Fitting a nanobody to a nematode BACK domain protein

The surface covered by the nanobody consisted of a short strand beside a group of helices, with exposed leucines lying among polar and charged side chains. It belonged to a BPM/SPOP BACK domain-containing protein from Nematoda, and the sequence used may represent just one domain. All structures and binding effects described here were computed, not measured.

Target sequence: MCEQALCLNLTNENACETLILADLHSAEQLKHQAIDYINVHANEIMESDGWGCLVRDHPPLLAEVFRALATQQTPPIIMSHPPRKRLKHL

Starting nanobody: EVQLVESGGGLVQPGGSLRLSCAASGRTFSTYGMGWFRQAPGKGRELVASISSSGEKTYYPDSVEGRFTISRDNAKRMVYLQMNSLRAEDTAVYYCAALELLPTYISYPYWGQGTQVTVSS

The predicted pose of the binder on its target:
């Protein structure tokens, strides 16, 4: 018996797993939200079991997380790099 | 609008194997991603395997990686969980669930009744 549908909101404990599931099931908006969440809470999330799984079994997704972080921390670029995507250009 | 019925649970010794089955009814089974969850005594539910609607992509948390294998047969409307090298900590009620993809979160609106797996000497 299920009391109600399970809805998984992002937390430090589930963010990496949520990213993996969002990618696996093609939930693009959730995927981007999970990436942003991970980069905001990276210190805590690197202690999670999901982080280990992400690193070992999902290197392309880890690369996407790292790329998003690097783009967010790159100083404003006038010329030599492409502009940041939509998140920063708001 | 998907009904799910699990089977295959039981008592097994450590190191043993079990195969769980989940029979689905409903016309749109092949459009759902599927997952297996378990709930051990005194713990919340945890995802132990997920599979895409096509069956091409799978996910396992570290606690079961290498020991559990999820598969599906869309023609027969079945989802399976092969559990090998079972340990006492795998003792739980196992649930099959269908997922719906929402823009901002993952929802699991459809669940089976659960099947008990007990790993004991």
């Amino acid at each position: 018996m299920c009391e109600q549908a399970l809805c998984l909101n992002l937390t430090n404990e589930n963010a990496c797993e949520t990213l993996i599931l969002a990618d696996l099931h093609s939930a693009e908006q959730l995927k981007h939200q999970a990436i942003d969440y991970i980069n905001v809470h990276a210190n805590e999330i690197m202690e999670s079991d999901g982080w280990g799984c992400l690193v070992r079994d999902h290197p392309p997704l880890l690369a996407e997380v790292f790329r998003a972080l690097a783009t967010q921390q790159t100083p404003p670029i006038i010329m030599s790099h492409p502009p940041r995507k939509r998140l920063k250009h708001l | 609008e998907v009904q799910l019925v699990e089977s295959g649970g039981g008592l097994v010794q450590p190191g043993g194997s079990l195969r769980l089955s989940c029979a689905a009814s409903g016309r749109t089974f092949s459009t759902y991603g599927m997952g297996w969850f378990r709930q051990a005594p005194g713990k919340g539910r945890e995802l132990v395997a997920s599979i895409s609607s096509s069956g091409e992509k799978t996910y396992y948390p570290d606690s079961v990686e290498g020991r559990f294998t999820i598969s599906r047969d869309n023609a027969k409307r079945m989802v399976y969980l092969q559990m090998n090298s079972l340990r006492a900590e795998d003792t739980a009620v196992y649930y099959c669930a269908a997922l719906e993809l929402l823009p901002t979160y993952i929802s699991y609106p459809y669940w089976g009744q659960g099947t008990q797996v007990t790993v004991s000497s």

In the starting model, the binder's CDR2 loop lay against the target helix running from Glu17 to His25. Its CDR3 loop paired with the target strand, binder Ile106 and Tyr108 making backbone hydrogen bonds to target Leu8 and Leu6. Each mutant was made from the best design so far and compared with it.

The first mutant combined Tyr59 to Leu in CDR2 with Leu99 to Phe in CDR3. Tyr59 had hydrogen-bonded to target Glu17 and rested against target Ile20 and Leu21, while Leu99 had touched target His25. This mutant was predicted to bind far worse, and no reliable complex emerged. Losing the tyrosine hydroxyl or crowding the histidine could have been responsible.

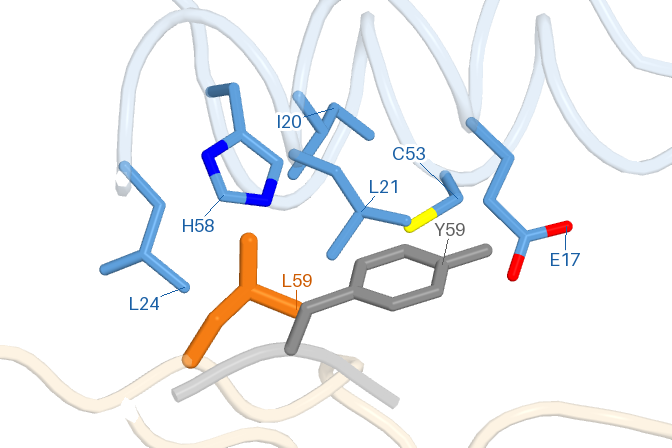
Tyr59 to Leu is shown near target Glu17, Ile20 and Leu21, with the old side chain gray, the new one orange and target residues blue. Only one of the repeated predictions is pictured each time, with dashes for its possible hydrogen bonds; the text goes by what most predictions agree on, which may be fewer bonds.

Leu99 to Arg was next paired with Tyr108 to Lys, replacing CDR3 residues that lay against target His25 and Leu6, respectively. Predicted binding deteriorated sharply, and the binder could not be placed with confidence. Both substitutions put a charge where an uncharged side chain had packed, which probably made shedding water more costly.

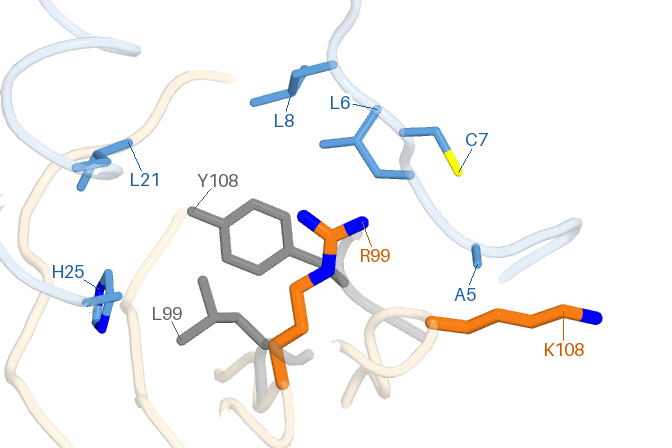
Leu99 to Arg and Tyr108 to Lys are overlaid on the earlier pose, near target Leu6 and His25.

Another mutant carried Ile51 to Phe and Tyr59 to Val in CDR2. Ile51 had only grazed target Leu24 and His25, whereas Tyr59 had spanned target Glu17, Ile20 and Leu21. The computed outcome was a large loss of binding, with no dependable pose. Valine could not supply the tyrosine's reach or hydrogen bond, although the bulky phenylalanine might also have disturbed the loop.

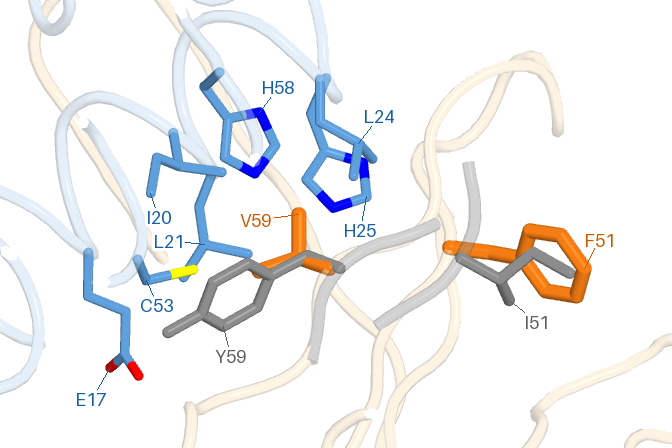
Ile51 to Phe and Tyr59 to Val are overlaid on the earlier pose, near target Glu17, Ile20, Leu21 and Leu24.

Lys57 to Arg in CDR2 came with Thr104 to Asn in CDR3. The lysine had leaned on target Leu24, and the threonine on target Gln33. The resulting binder was predicted to hold the target better than the starting design. Arg57 kept the leucine contact and reached target Asp23, forming a salt bridge to its side chain and a hydrogen bond to its backbone, while Asn104 only brushed the target. Arginine's broad, multiply donating guanidinium group offered the likelier explanation, but the two effects were not separated. Both substitutions were carried forward.

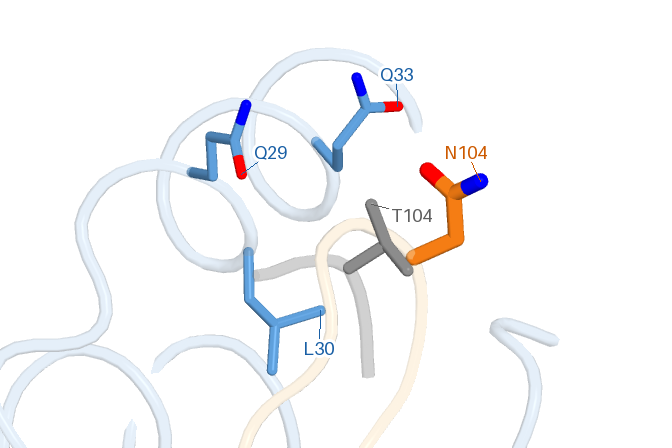
Thr104 to Asn is shown beside target Gln29, Leu30 and Gln33.

Leu99 to Asn then changed, on its own, a CDR3 side chain resting on target His25. The expected strength of binding shrank. Asn99 still touched the histidine and even hydrogen-bonded to it, but that bond apparently did not repay the cost of removing water from an amide and giving up nonpolar packing.

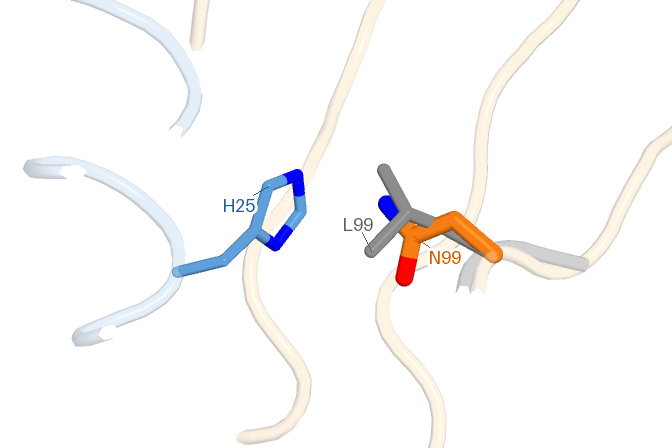
Leu99 to Asn is shown beside target His25.

The next mutant joined Ser50 to Arg in CDR2 with Leu102 to Pro in CDR3. Ser50 had hydrogen-bonded to target His25, and Leu102 had scarcely reached target Leu30. It was predicted to bind much worse and had no convincing position on the target. Arginine may have been too large for the serine's place, or proline may have distorted CDR3.

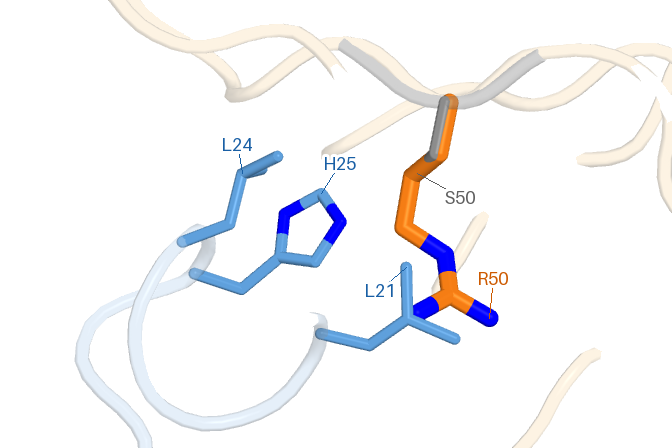
Ser50 to Arg is overlaid on the earlier pose, near target Leu21, Leu24 and His25.

Tyr108 to Phe removed a hydroxyl from the CDR3 residue that packed and paired with target Leu6. Modelled binding deteriorated. Phe108 still touched that leucine, but its backbone bonded to target Gln4 instead. Binder Tyr105 moved from target Cys7 to Ala5, binder Ile106 lost its bond to target Leu8, and framework Trp111 left target Leu6. The loop seemed to have slipped along the strand, though the contacts did not reveal why the hydroxyl mattered.

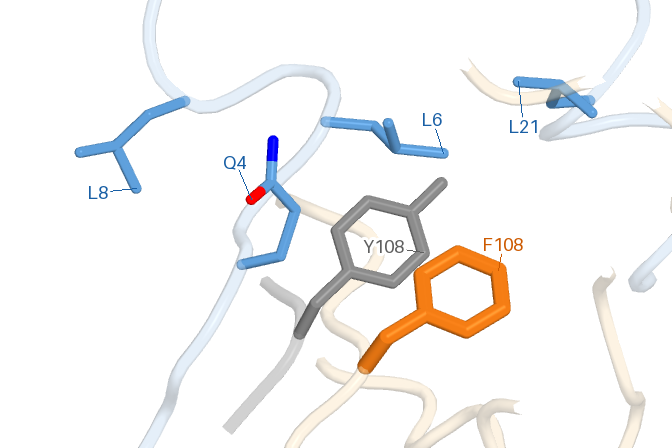
Tyr108 to Phe is shown with target Gln4, Leu6, Leu8 and Leu21.

Leu99 to Asp put an acid at the CDR3 position touching target His25. The predicted outcome was a large loss of binding, and no trustworthy complex was obtained. Set beside the milder loss with the similarly shaped asparagine, this suggested that the site tolerated charge even less than neutral polarity.

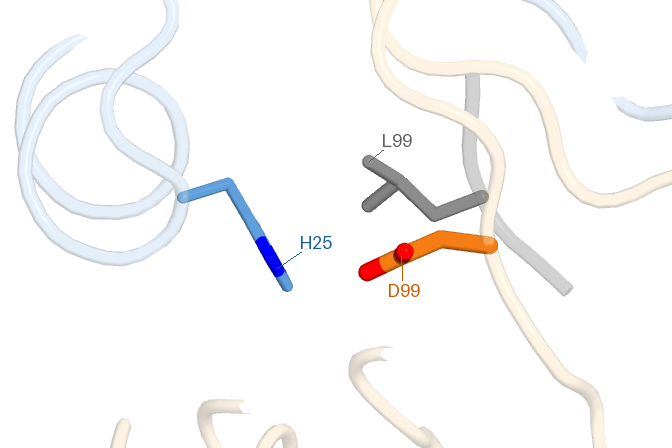
Leu99 to Asp is shown beside target His25.

Pro103 to Tyr replaced a CDR3 residue that sat against target Gln29. This binder was expected to hold about as well as the best design so far. Tyr103 packed and hydrogen-bonded with target Gln33, while binder Tyr105 and Trp111 picked up target Asn9 and Gln4, respectively. These additions may merely have offset the loss of proline's rigidity and its old contact. Proline was retained.

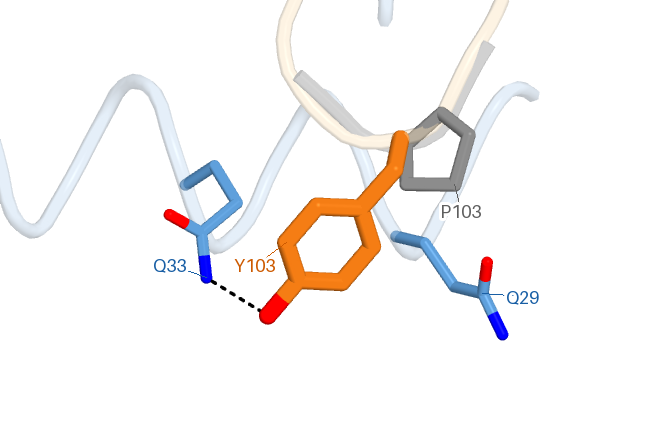
Pro103 to Tyr is shown with target Gln29 and Gln33.

Pro109 to Ile altered a residue late in CDR3 that had only skimmed target Ala5. The computed strength of binding fell. Ile109 made fuller contact with the alanine, so the contacts did not explain the loss. Proline may have helped to shape the backbone beside binder Tyr108.

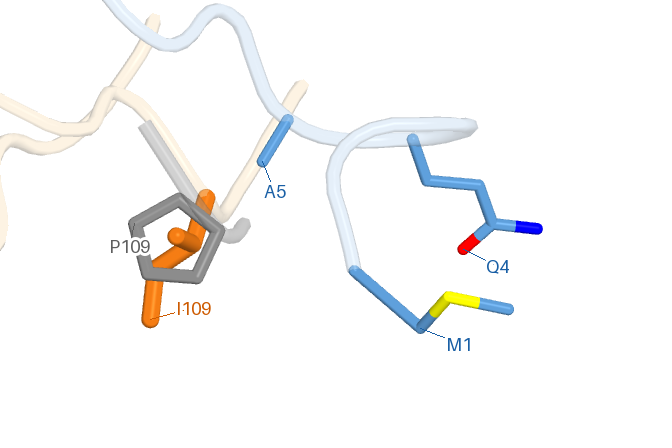
Pro109 to Ile is shown near target Met1, Gln4 and Ala5.

In CDR1, Gly33 to Tyr added a ring where the binder had made glancing contact with target His25. The mutant was predicted to bind far worse, leaving its pose uncertain. There was probably too little room for a large side chain at this position.

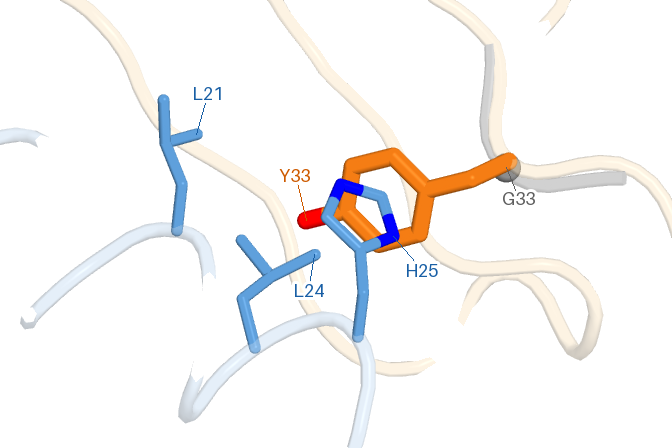
Gly33 to Tyr is overlaid on the earlier pose, near target Leu21, Leu24 and His25.

Ser50 to Gly and Ile51 to Thr changed neighbours in CDR2, the former hydrogen-bonded to target His25 and the latter just reaching target Leu24 and His25. Expected binding deteriorated greatly, with no well-defined complex. Removing the serine hydroxyl was one plausible cause, and loosening the loop's nonpolar support at position 51 was another.

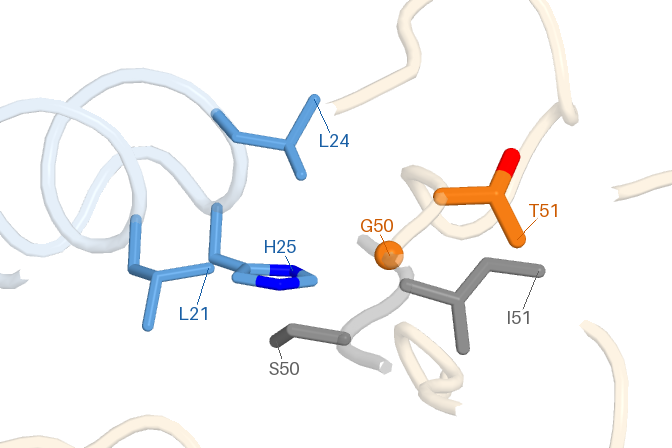
Ser50 to Gly and Ile51 to Thr are shown with target Leu21, Leu24 and His25.

Leu102 to Arg placed a charge at a CDR3 position in marginal contact with target Leu30. The modelled outcome was a gain in binding, and the substitution was carried forward. Arg102 was just as marginal to the interface, so direct contacts did not account for the gain. A position facing water may simply have suited arginine better.

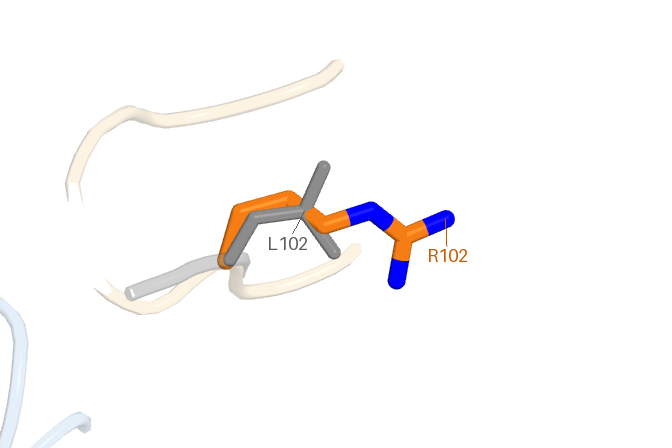
Leu102 to Arg is shown with no target residue near enough to be drawn.

Ser52 to Gln in CDR2 was combined with Tyr105 to Leu in CDR3. The serine had grazed target Leu24 and His25, and the tyrosine had covered target Cys7. This binder was predicted to hold about as well as the best design so far and was not adopted. Both new residues made much the same contacts as the old, although binder Arg57 lost its packing against target Asp23. Covering the cysteine apparently did not require a ring.

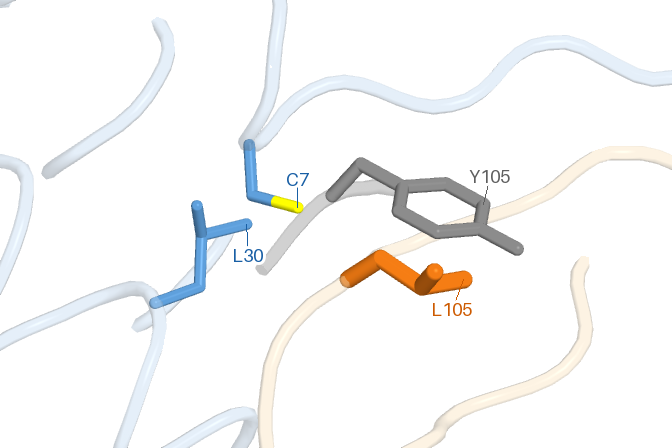
Tyr105 to Leu is shown near target Cys7 and Leu30, with the old binder overlaid on the new pose.

Arg57 to Leu and Tyr59 to Leu replaced the CDR2 partners of target Asp23 and Glu17. The predicted strength of binding dropped steeply, and no credible pose remained. Leucine could form neither a salt bridge nor a side-chain hydrogen bond, so the loop had probably lost its polar hold on both acids.

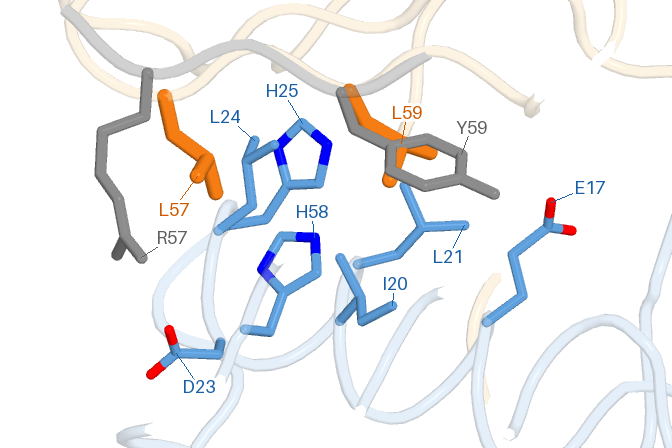
Arg57 to Leu and Tyr59 to Leu are overlaid on the earlier pose, near target Glu17, Leu21, Asp23 and Leu24.

Pro103 to Tyr returned alongside Ser107 to Asp in CDR3. Pro103 had touched target Gln29 and made a backbone hydrogen bond with target Leu30, while Ser107 had brushed target Leu6 and Cys7. The mutant was computed to bind worse. Tyr103 kept the glutamine contact without the backbone bond, and Asp107 lay loosely by target Cys2, Glu3 and Gln4. Both backbone bonds to the target strand disappeared, as did the contact of binder Ile106 with target Thr18. Since Tyr103 alone had been tolerated, the aspartate was the likelier cause, though that earlier test had lacked Arg102.

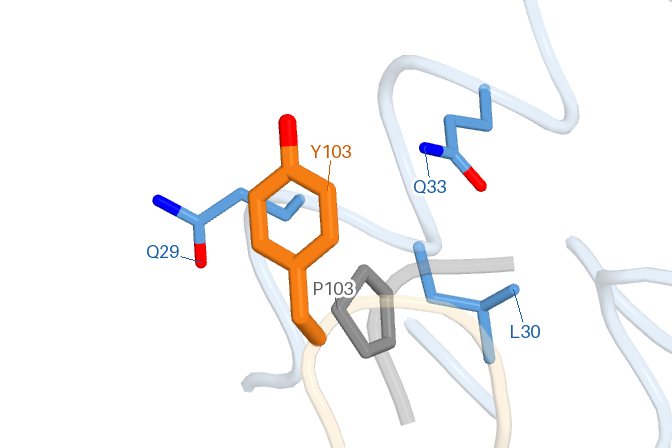
Pro103 to Tyr is shown with target Gln29, Leu30 and Gln33.

Ser52 to Asn in CDR2 was paired with Leu99 to Ile in CDR3. Ser52 had lain at the fringe of target Leu24 and His25, and Leu99 against that histidine. Predicted binding improved, and both substitutions were kept. Asn52 settled against target Leu24 and Ile99 preserved the histidine contact, although binder Ile106 drew away from target Leu30. The added packing, a better nonpolar fit at position 99, or both could have contributed.

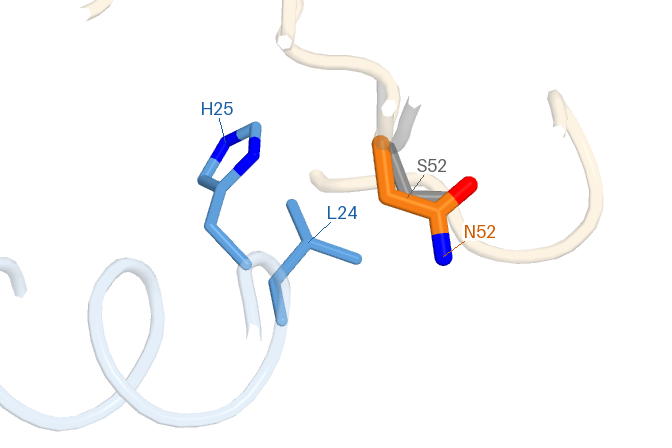
Ser52 to Asn is shown beside target Leu24 and His25.

Glu56 to Asp in CDR2 came with Leu101 to Phe in CDR3. Glu56 had no consistent partner, while Leu101 had touched target His25, Ala27 and Leu30. The computed outcome was no real change in binding, and neither substitution was kept. Asp56 remained unengaged, Phe101 added target Leu21 to the old contacts, and binder Ile106 regained target Leu30. The patch seemed to accommodate a ring without clearly rewarding it.

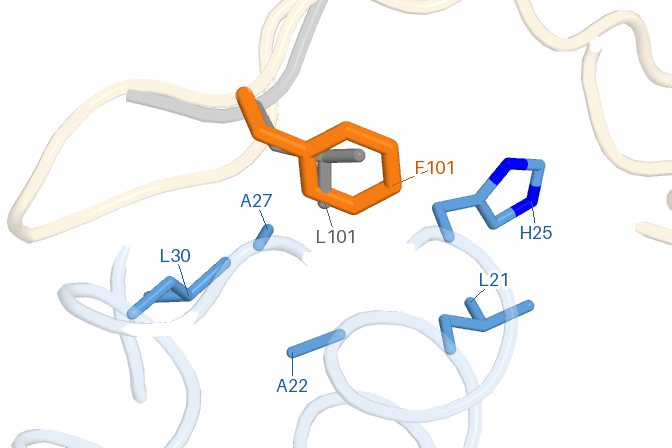
Leu101 to Phe is shown among target Leu21, His25, Ala27 and Leu30.

Tyr59 to Pro was combined with Ser107 to Asp. The CDR2 tyrosine had engaged target Glu17, Ile20 and Leu21, and the CDR3 serine had skimmed target Leu6 and Cys7. This binder was predicted to hold far less well than the best design so far and could not be reliably positioned. Proline removed the tyrosine's ring and hydroxyl and may have strained the backbone, while aspartate may again have upset the strand pairing.

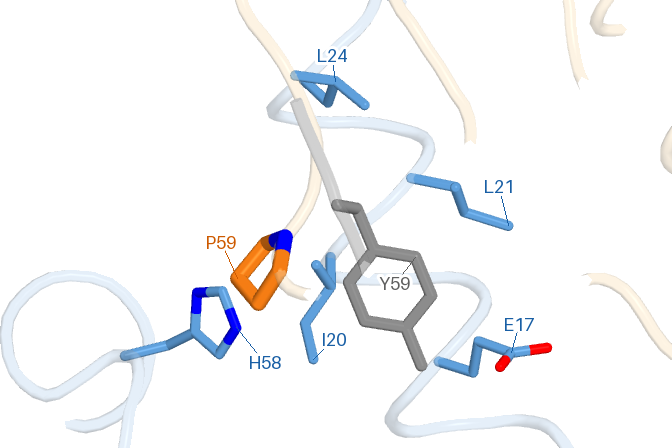
Tyr59 to Pro is overlaid on the earlier pose, near target Glu17, Ile20 and Leu21.

The best design overall carried Ser52 to Asn, Lys57 to Arg, Leu99 to Ile, Leu102 to Arg and Thr104 to Asn. It was predicted to bind far better than the starting nanobody, with moderate confidence in its modelled interface.

Final nanobody: EVQLVESGGGLVQPGGSLRLSCAASGRTFSTYGMGWFRQAPGKGRELVASINSSGERTYYPDSVEGRFTISRDNAKRMVYLQMNSLRAEDTAVYYCAAIELRPNYISYPYWGQGTQVTVSS

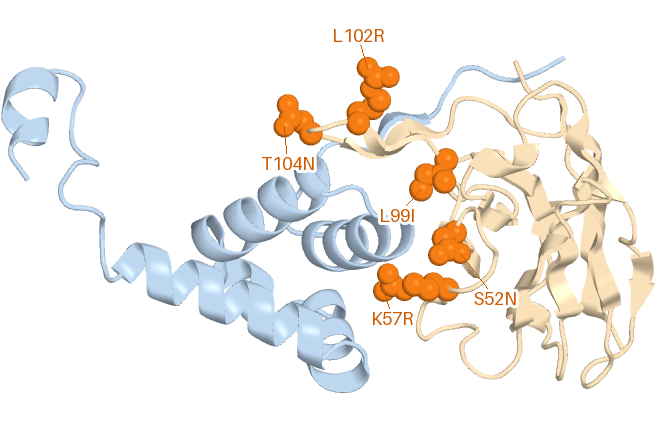
The final complex is shown with the target pale blue, the binder pale orange and the substituted side chains as orange spheres.

Along the target helix, the predictions favored a binder that combined packing with polar bonds: Arg57 for target Asp23 and Leu24, Asn52 against the same leucine, and Tyr59 for target Glu17, Ile20 and Leu21. Every mutant lacking that tyrosine fared far worse, although each also carried a second substitution. Around target His25, they favored a small hydrogen-bonding serine at binder position 50, glycine at 33, leucine or isoleucine at 99, and a nonpolar side chain at 101. The framework added Leu47 against target Leu21 and a salt bridge from Asp62 to target Arg56.

Along the target strand, the predictions favored keeping binder Ile106 and Tyr108 paired with target Leu8 and Leu6, with proline at 109 and tyrosine or leucine at 105. Arginine was preferred at the peripheral position 102. They argued against bulk at binder position 33, polar or charged residues at 99, removal of the Tyr108 hydroxyl and, less certainly, an acid at 107. Extra contacts alone did not reliably improve predicted binding.